# A nanobody against an Apea-like HEPN domain protein

An aspartate on one of the target's helices sits between an arginine and a tyrosine of the starting nanobody, forming a salt bridge with one and a hydrogen bond with the other. The target is an Apea-like HEPN domain-containing protein from Planctomycetia, possibly a single domain of it.

Target sequence: MSENPAKIRDLRRLWKPHKLRLSEILTEHPTNIRFHRAASWIQRAEDVNDESDLEISLISYWVAFNSLYGQWNELAHAPECDTDCWRIFLDRMLDLDESNFVVDALDEHKSLVMAIFDDEYLSRFYWIEPSEKQAGKSKKVKYDARTWYIKANWTLILDRLVERIYLLRCQLVHGASTYNGKLNRTAIRHCATMMDHLLRAFLQVWIHHGADEDWGIMCYPPQRKFSQVGNGRIPQGLDSRPMNGSASHDGRSRRPR

Starting nanobody: QLQLVETGGGLVKPGGSLRLSCVVSGFKSYPLFMAWVRQAPGKELEWVSSIDNYDGKIYYEDSVKGRFTISTDNAKNTLYLQMSSLKPEDTAVYYCARGMPTSDYYYFYHWGQGTQVTVSS

A model of the two together, with the target as the first chain:
């Protein structure tokens, strides 16, 4: 292959054999639908490609990400907790990624990752409880991240990185900033750029290692066809996972305070 | 393929001590959340203790606080549970588990095969 598949159309081309095979198994196979939804939003972000529309790009990238990780809770008739879902997804991406697409993205773009860790507007502690003490905790995360790279603690790097992007996305979605405002322009550009790199790595994992995985029940259940039966999640060696807070039946227990 | 292998179980008298080990292998990156979970005969699974590197804290179930100590040796990729002042109600199969601390509960998706601990006079 003479080019790295960096554009979404290249990733769609690589996915096509899986799309055809999975469609023979099930016409609306969830793994294919999740890829299609994510690719459509990544395409939207590619088409925007404008400094004046960074918020739209970041939101589009996050919607694409949500299409991959989102889980439906049939008992609650609602999506499962967003933060829980994407953390499980990140952990699974790293476990599945025998080709190191995610690790290579984190290593290649280390300077951007460190810039995101250095940005005080992206700090969970600063955003939730602005104070000098919380700003100090933000600075500690930056210094800790250098150690994580030295020790190859990719799970921690990825989790904290996505958490910071998530906090900015929450700020935008909840109307905490003016569209195209000046206050957090650098943070938005960094997060949108990094989300683009991460999503392409995640889709490469999906293509090369994830085509036969069970990615769980999609958000907003399939249309009103009445012959479908299933829970989208069947952990090997574990009971089904209810979201109603039942202790220990499926390996879950209430968190201590 | 993450693998978790427990060792160190056995028969011990009440008041005695035992150290469980769990060797972790096959990971690309060190797991952020590791726990000990036990199942007494005829009972449901019960979380015992965890090391949570998402919030940087160690947790214990109330009945084992002060008696059990969870720790790691990162050079050996081994999770430990040092158990002291053992009681007959501590009799169980003890599992090493990797999981995710969610908002209201722990979700476990990798399990070892378990090691039997029997506390009997």
């Amino acid at each position: 292959m003479s080019e790295n598949p960096a554009k979404i159309r290249d990733l769609r081309r690589l996915w096509k054999p899986h799309k055809l095979r999975l469609s023979e198994i099930l016409t609306e196979h969830p793994t294919n639908i999740r890829f299609h939804r994510a690719a459509s939003w990544i395409q939207r972000a590619e088409d925007v490609n404008d400094e004046s529309d960074l918020e739209i790009s970041l939101i589009s990238y996050w919607v694409a990400f949500n299409s991959l990780y989102g889980q439906w809770n049939e008992l609650a008739h609602a999506p499962e907790c967003d933060t829980d879902c994407w953390r499980i997804f990140l952990d699974r991406m790293l476990d599945l990624d025998e080709s190191n697409f995610v690790v290579d993205a984190l290593d290649e773009h280390k300077s951007l990752v460190m810039a995101i860790f250095d940005d005080e507007y992206l700090s969970r502690f600063y955003w939730i409880e602005p104070s000098e003490k919380q700003a100090g905790k933000s600075k500690k995360v930056k210094y800790d991240a250098r150690t994580w790279y030295i020790k190859a603690n990719w799970t921690l790097i990825l989790d904290r990185l996505v958490e910071r992007i998530y906090l900015l996305r929450c700020q935008l979605v909840h109307g905490a900033s003016t569209y195209n405002g000046k206050l957090n322009r650098t943070a938005i550009r960094h997060c949108a750029t990094m989300m683009d790199h991460l999503l392409r790595a995640f889709l490469q994992v999906w293509i090369h290692h994830g085509a036969d995985e069970d990615w769980g029940i999609m958000c907003y259940p399939p249309q009103r066809k009445f012959s479908q039966v299933g829970n989208g999640r069947i952990p090997q060696g574990l009971d089904s996972r209810p979201m109603n807070g039942s202790a220990s039946h499926d390996g879950r227990s209430r968190r201590p305070r | 393929q993450l693998q978790l292998v427990e060792t160190g179980g056995g028969l011990v008298k009440p008041g005695g001590s035992l150290r469980l080990s769990c060797v972790v292998s096959g990971f690309k990156s060190y797991p952020l959340f590791m726990a000990w979970v036990r199942q007494a005969p005829g009972k449901e699974l019960e979380w015992v203790s965890s090391i949570d590197n998402y919030d940087g804290k160690i947790y214990y179930e109330d009945s084992v606080k002060g008696r059990f100590t969870i720790s790691t040796d990162n050079a050996k990729n081994t999770l430990y549970l040092q158990m002291s002042s053992l009681k007959p109600e501590d009799t169980a199969v003890y599992y090493c588990a990797r999981g995710m601390p969610t908002s209201d509960y722990y979700y476990f998706y990798h399990w070892g095969q378990g090691t039997q601990v029997t506390v009997s006079s």

All structures and binding outcomes here are predictions, with no affinity measurement behind them. Numbering runs sequentially along each chain and follows no antibody scheme. Each step modifies the parent, the best design so far.

## CDR3 and neighbouring CDR2

Step 1, Y107W in CDR3, is predicted to bind far worse. The parent's Tyr107 only grazes target Pro235 and Arg241, and the variant cannot be placed reliably on the target. The larger indole ring may lack room here.

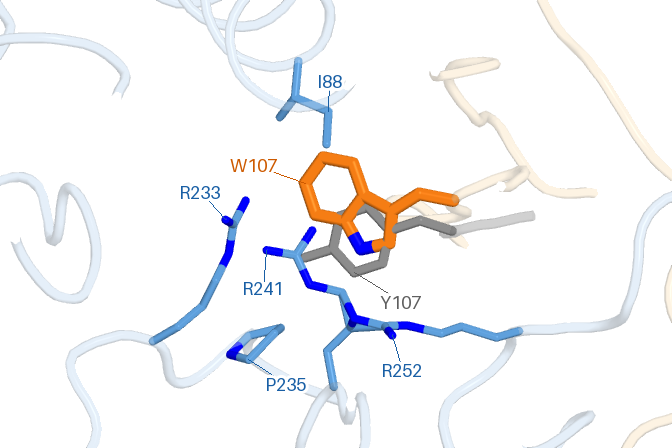
Y107W laid onto the parent's pose, with the old side chain gray, the new one orange, and target residues including Pro235 and Arg241 blue. Each close-up shows one of several predicted models, with close polar atoms joined by dashes; the text goes by what most predictions agree on, which may be fewer bonds.

Step 2, N53H+Y107E, leaves predicted binding about the same. In CDR2, His53 keeps the backbone hydrogen bond to target Arg160, which needs no particular side chain. The pose shifts and the binder's Glu107 finds no lasting partner, suggesting that the tyrosine's light contacts are dispensable. The parent stays.

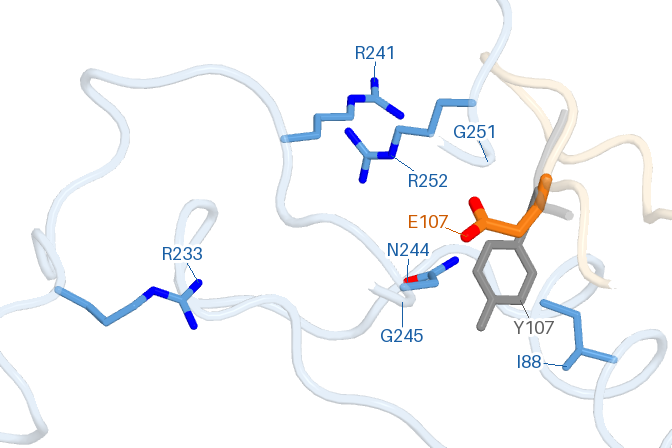
Y107E, with target Ile88, Arg233, Arg241 and Arg252.

Step 3, R98Y+Y106W in CDR3, brings a large predicted loss. The parent's Arg98 forms salt bridges with target Asp91 and Asp95, while its Tyr106 lies against target Arg255 and Pro256 and bonds backbone to backbone with Ser253. The variant has no dependable pose. Lost charge pairing is a plausible cause, but the substitutions are not separated here.

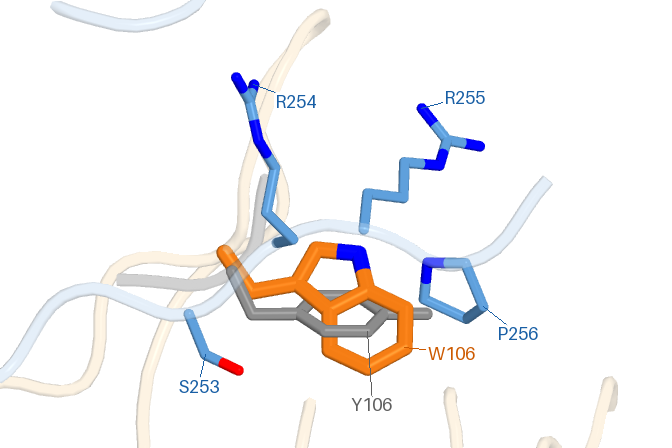
Y106W, with target Ser253, Arg254, Arg255 and Pro256.

Step 4, P101D, is expected to give a much weaker binder. Pro101 in CDR3 only brushes target Asp84 and Arg255, and the variant's placement is uncertain. Proline may hold the loop in shape, or the new carboxylate may be repelled by target Asp84.

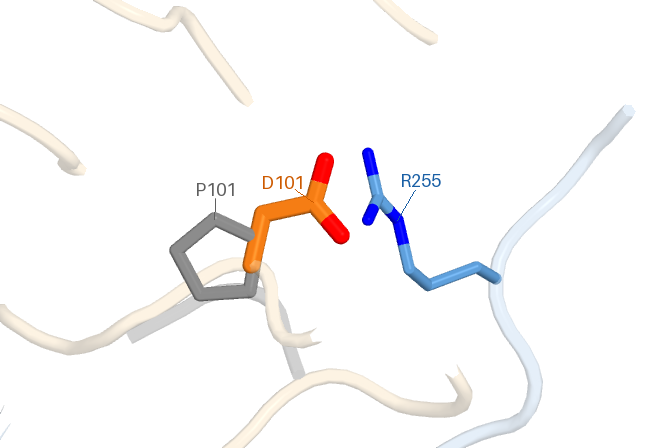
P101D laid onto the parent's pose, with target Arg255.

Step 5, Y106S, is predicted to impair binding. No trustworthy pose emerges. Serine could in principle keep the backbone bond to target Ser253, so the likelier cost is losing the ring that rests on target Arg255 and Pro256.

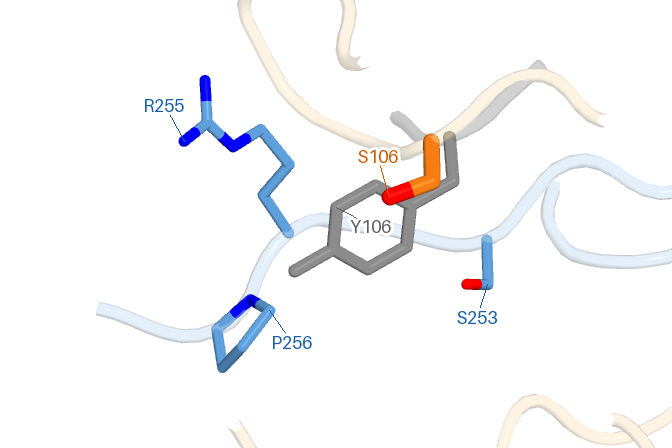
Y106S laid onto the parent's pose, with target Ser253, Arg255 and Pro256.

Step 6, Y59T in CDR2, makes no appreciable difference to predicted binding and is not kept. The parent's Tyr59 hardly reaches target Pro256, and threonine holds no contact. In the shifted pose, binder Lys28 meets target Val103 and binder Tyr107 meets target Ile88, perhaps offsetting the lost bond from binder Asn53 to target Arg160.

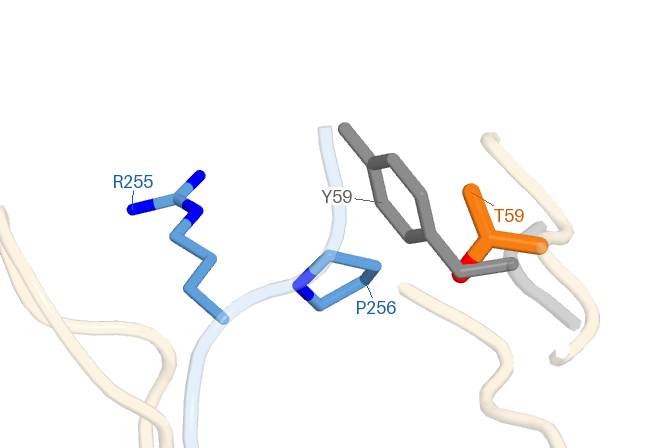
Y59T, with target Arg255 and Pro256.

## The target's acidic stretch

With step 7, R98D, the nanobody is less likely to bind, by the model. The variant cannot be positioned with confidence, but the chemistry suggests a reason: a negative side chain replaces the positive one that pairs with target Asp91 and Asp95, so attraction probably turns into repulsion.

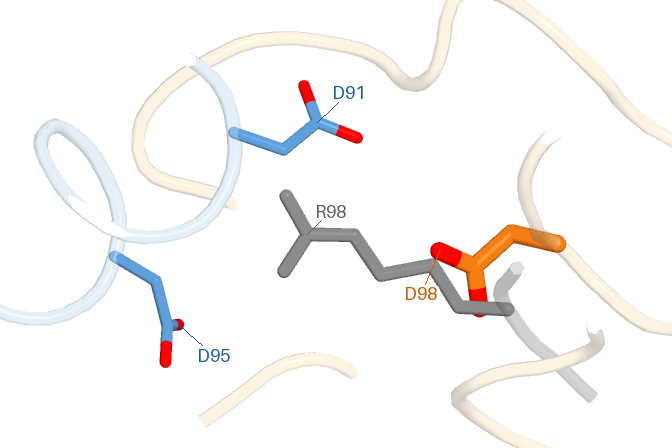
R98D, with target Asp91 and Asp95.

Step 8, K28F in CDR1, is predicted to impair binding severely. The parent's Lys28 lies along target Asp97 and hydrogen-bonds to its backbone and to target Asn100. A phenyl ring cannot donate such bonds, which may be why no reliable pose is found.

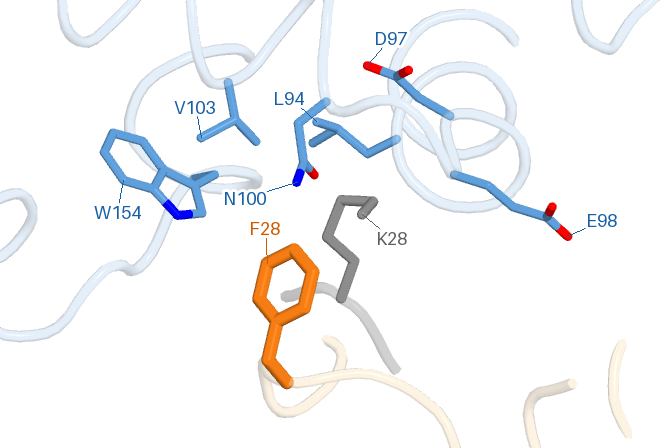
K28F laid onto the parent's pose, with target Leu94, Asp97, Asn100 and Trp154.

## CDR contacts along the target's helices

Step 9, Y54R+Y106W, is predicted to bind worse. In CDR2, Tyr54 rests on target Asp159; Arg54 instead lies against target Arg160, keeping the backbone bond to it, but brings its positive charge near target Arg87. Binder Trp106 retains only the contact with target Pro256. The pose shifts, and binder Ser103 loses a hydrogen bond to target Asp84. Either substitution could be responsible.

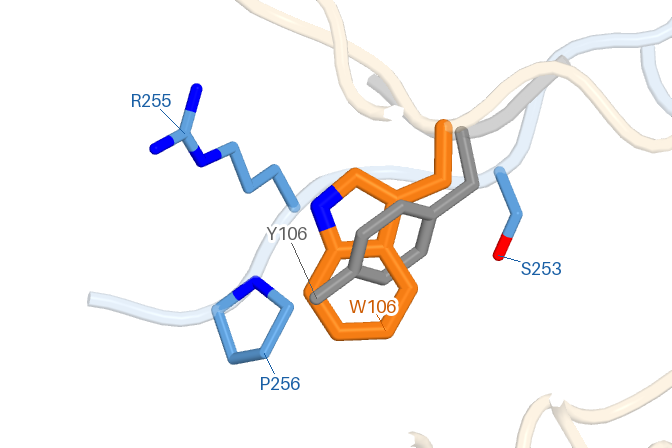
Y106W, with target Ser253, Arg255 and Pro256.

Step 10, M100I in CDR3, is neutral for predicted binding, so the parent stands. Isoleucine keeps methionine's packing against target Ile88 and Asp91 but not Arg87. Elsewhere, binder Tyr107 gains target Ile88, and binder Asn53 loses its bond to target Arg160. Either hydrophobic side chain seems adequate for this helix surface.

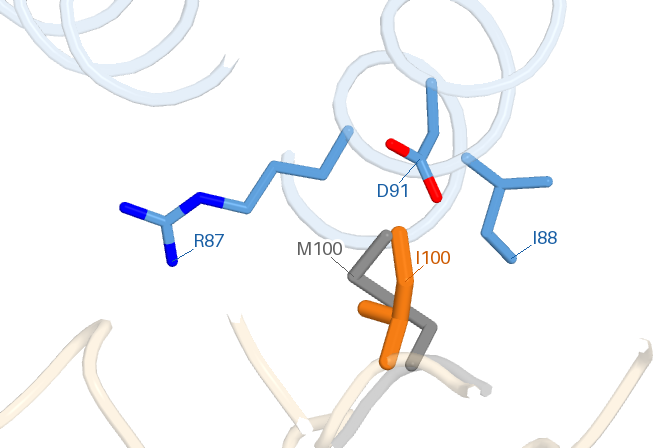
M100I, with target Arg87, Ile88 and Asp91.

Step 11, K28T+Y59K, gives a predicted loss. Binder Thr28 only skims the target around Asp97 and Asn100, without lysine's hydrogen bonds, and binder Lys59 has no stable partner in the shifted pose. Threonine may be too short, which would agree with step 8 on the value of those bonds, though Lys59 could also contribute.

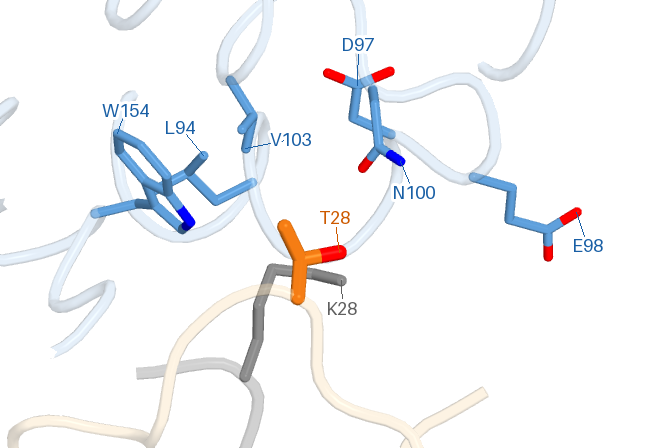
K28T, with target Leu94, Asp97, Asn100, Val103 and Trp154.

## The middle of CDR3

Step 12, S103T+Y105N, is predicted to improve binding and becomes the parent. Binder Thr103 preserves serine's backbone and side-chain hydrogen bonds to target Asp84. Binder Asn105 gives up tyrosine's hydrogen bond and packing with target Arg252. As the pose shifts, binder Tyr106, Tyr109 and Trp111 gain packing against target Ser253, Asp91 and Arg241 respectively, while binder Met100 leaves Asp91. The benefit may come from this resettling, and neither substitution can be credited alone.

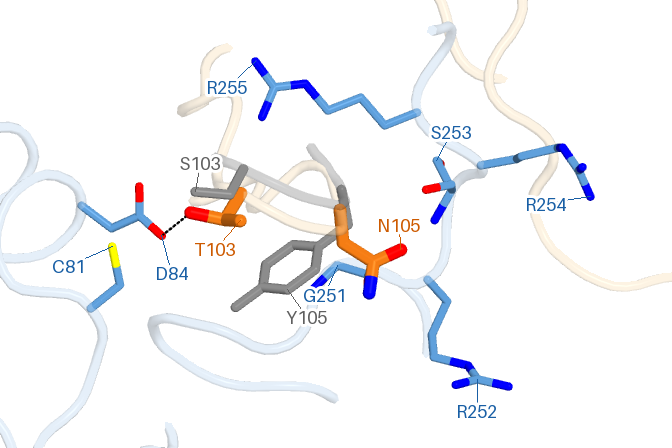
S103T+Y105N, with target Cys81, Asp84, Arg252 and Ser253.

Step 13, D104R, is expected to make a stronger binder and is carried forward. In the new parent, Asp104 has no persistent contact. Arg104 forms a salt bridge with target Glu80 and a backbone hydrogen bond to target Arg254, so length and positive charge appear to suit this spot. The pose moves, bringing binder Tyr109 onto target Ile88 and taking binder Tyr106 off target Ser253.

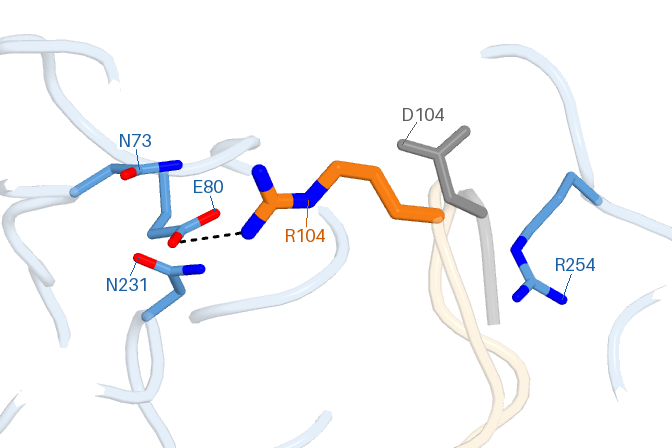
D104R, with the earlier binder laid onto the new pose beside target Asn73, Glu80, Asn231 and Arg254.

## Around the target's C-terminal region

Step 14, H110Y in CDR3, produces a large predicted loss. The parent's His110 lightly touches target Asp95 and Leu238, and tyrosine grazes only Asp95. The pose shifts, separating binder Leu2 from target Asp95 and binder Lys28 from target Leu94. The bigger ring may disturb its neighbours, as its own contacts hardly explain the effect.

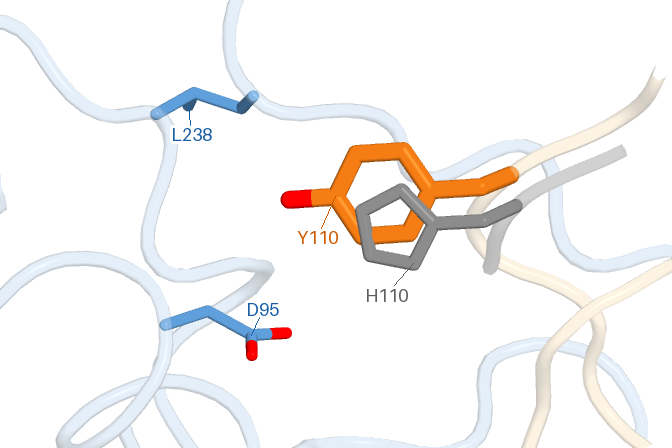
H110Y, with target Asp95 and Leu238.

Step 15, Y59F, is predicted to bind worse. Binder Tyr59 now just brushes target Arg252, whereas phenylalanine settles against target His249. In the altered pose, binder Ser29 loses its bond to the backbone of target Trp154, binder Leu32 leaves target Asp159, and binder Asn53 loses target Arg160. These losses probably outweigh the local gain.

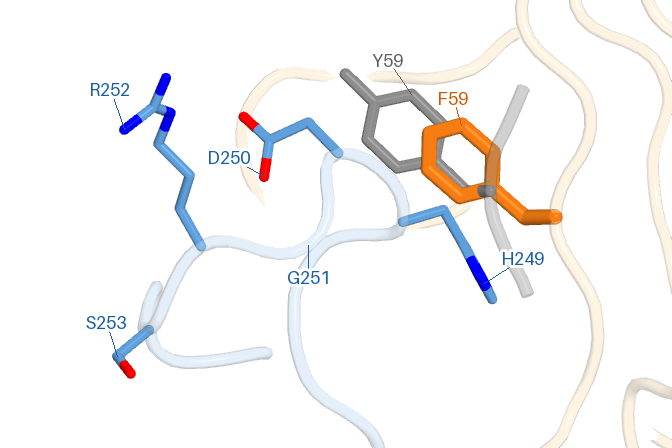
Y59F, with target His249, Asp250 and Arg252.

After step 16, M100I+R104F, binding is much less likely, by the model. The pose shifts, with binder Ile100 covering target Arg87 and Ile88 as methionine does. Binder Phe104 loses the links to target Glu80 and Arg254 and only skims His249 and Arg252. Since M100I alone is neutral on the earlier parent, removing the arginine is the likelier cause.

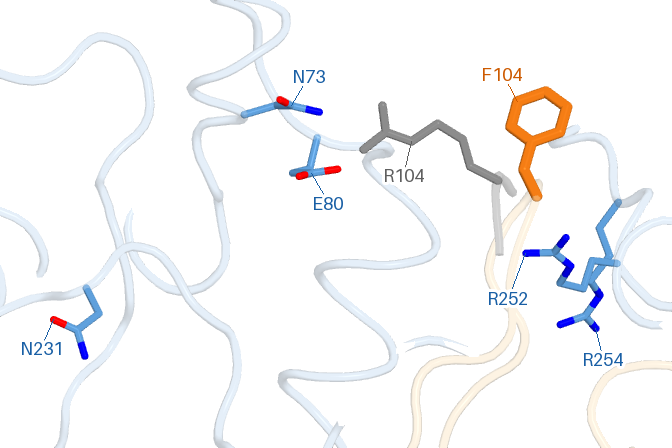
R104F, with target Glu80, Arg252 and Arg254.

Step 17, Y106W, is expected to yield a weaker binder. The parent's Tyr106 rests on target Met243 and Arg252, while tryptophan moves to Ser253 and Arg254. In the shifted pose, framework Val37 and Trp111 pick up target Met243, but binder Tyr109 loses its packing against target Ile88 and Asp91. The extra bulk may pull CDR3 away from that helix.

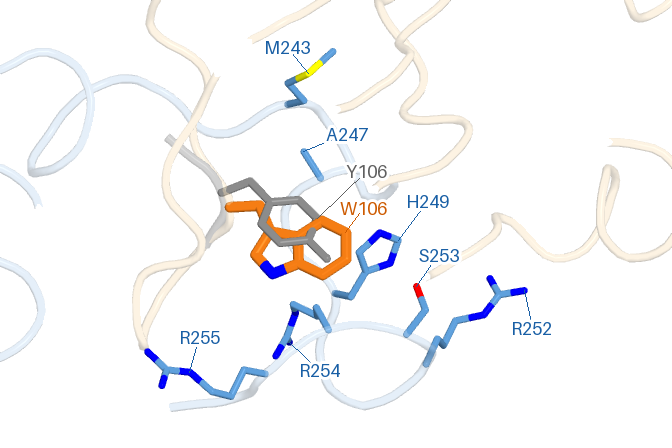
Y106W, with target Met243, Arg252, Ser253 and Arg254.

## The whole interface

The best design is that of step 13, carrying S103T+Y105N+D104R. It is predicted to bind far better than the starting nanobody, and its interface is modelled with confidence.

Final sequence: QLQLVETGGGLVKPGGSLRLSCVVSGFKSYPLFMAWVRQAPGKELEWVSSIDNYDGKIYYEDSVKGRFTISTDNAKNTLYLQMSSLKPEDTAVYYCARGMPTTRNYYFYHWGQGTQVTVSS

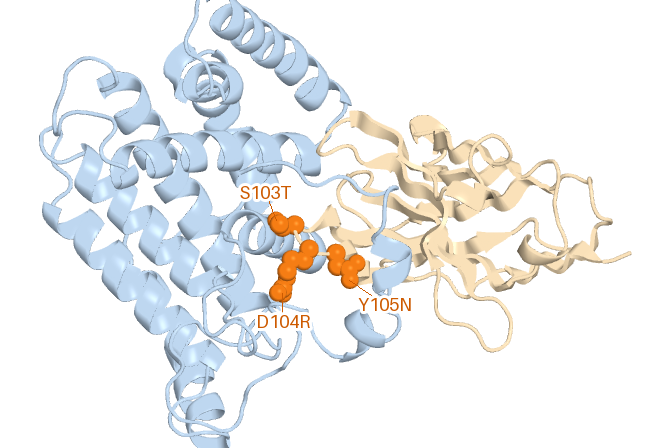
The final complex, with the target pale blue, the binder pale orange and the side chains of S103T+Y105N+D104R as orange spheres.

The predictions favor long, positive side chains facing the target's acidic residues: binder Arg98 at target Asp91 and Asp95, and binder Arg104 at target Glu80. At binder position 28 they favor lysine, a donor able to reach target Asn100 and the backbone of Asp97.

The preferred CDR3 also offers a small hydroxyl side chain at 103 to target Asp84, with Thr103 and Asn105 favored as a pair. It sets a hydrophobic residue at 100 against target Ile88, Tyr109 against target Ile88 and Asp91, and Tyr106 against the target's C-terminal loop.

The predictions argue against replacing the binder's basic anchors, putting aspartate in place of Pro101, swapping Tyr106 for serine or tryptophan, or using phenylalanine at 59. They also disfavor larger rings at binder positions 107 and 110, where light contact does not seem to mean spare room.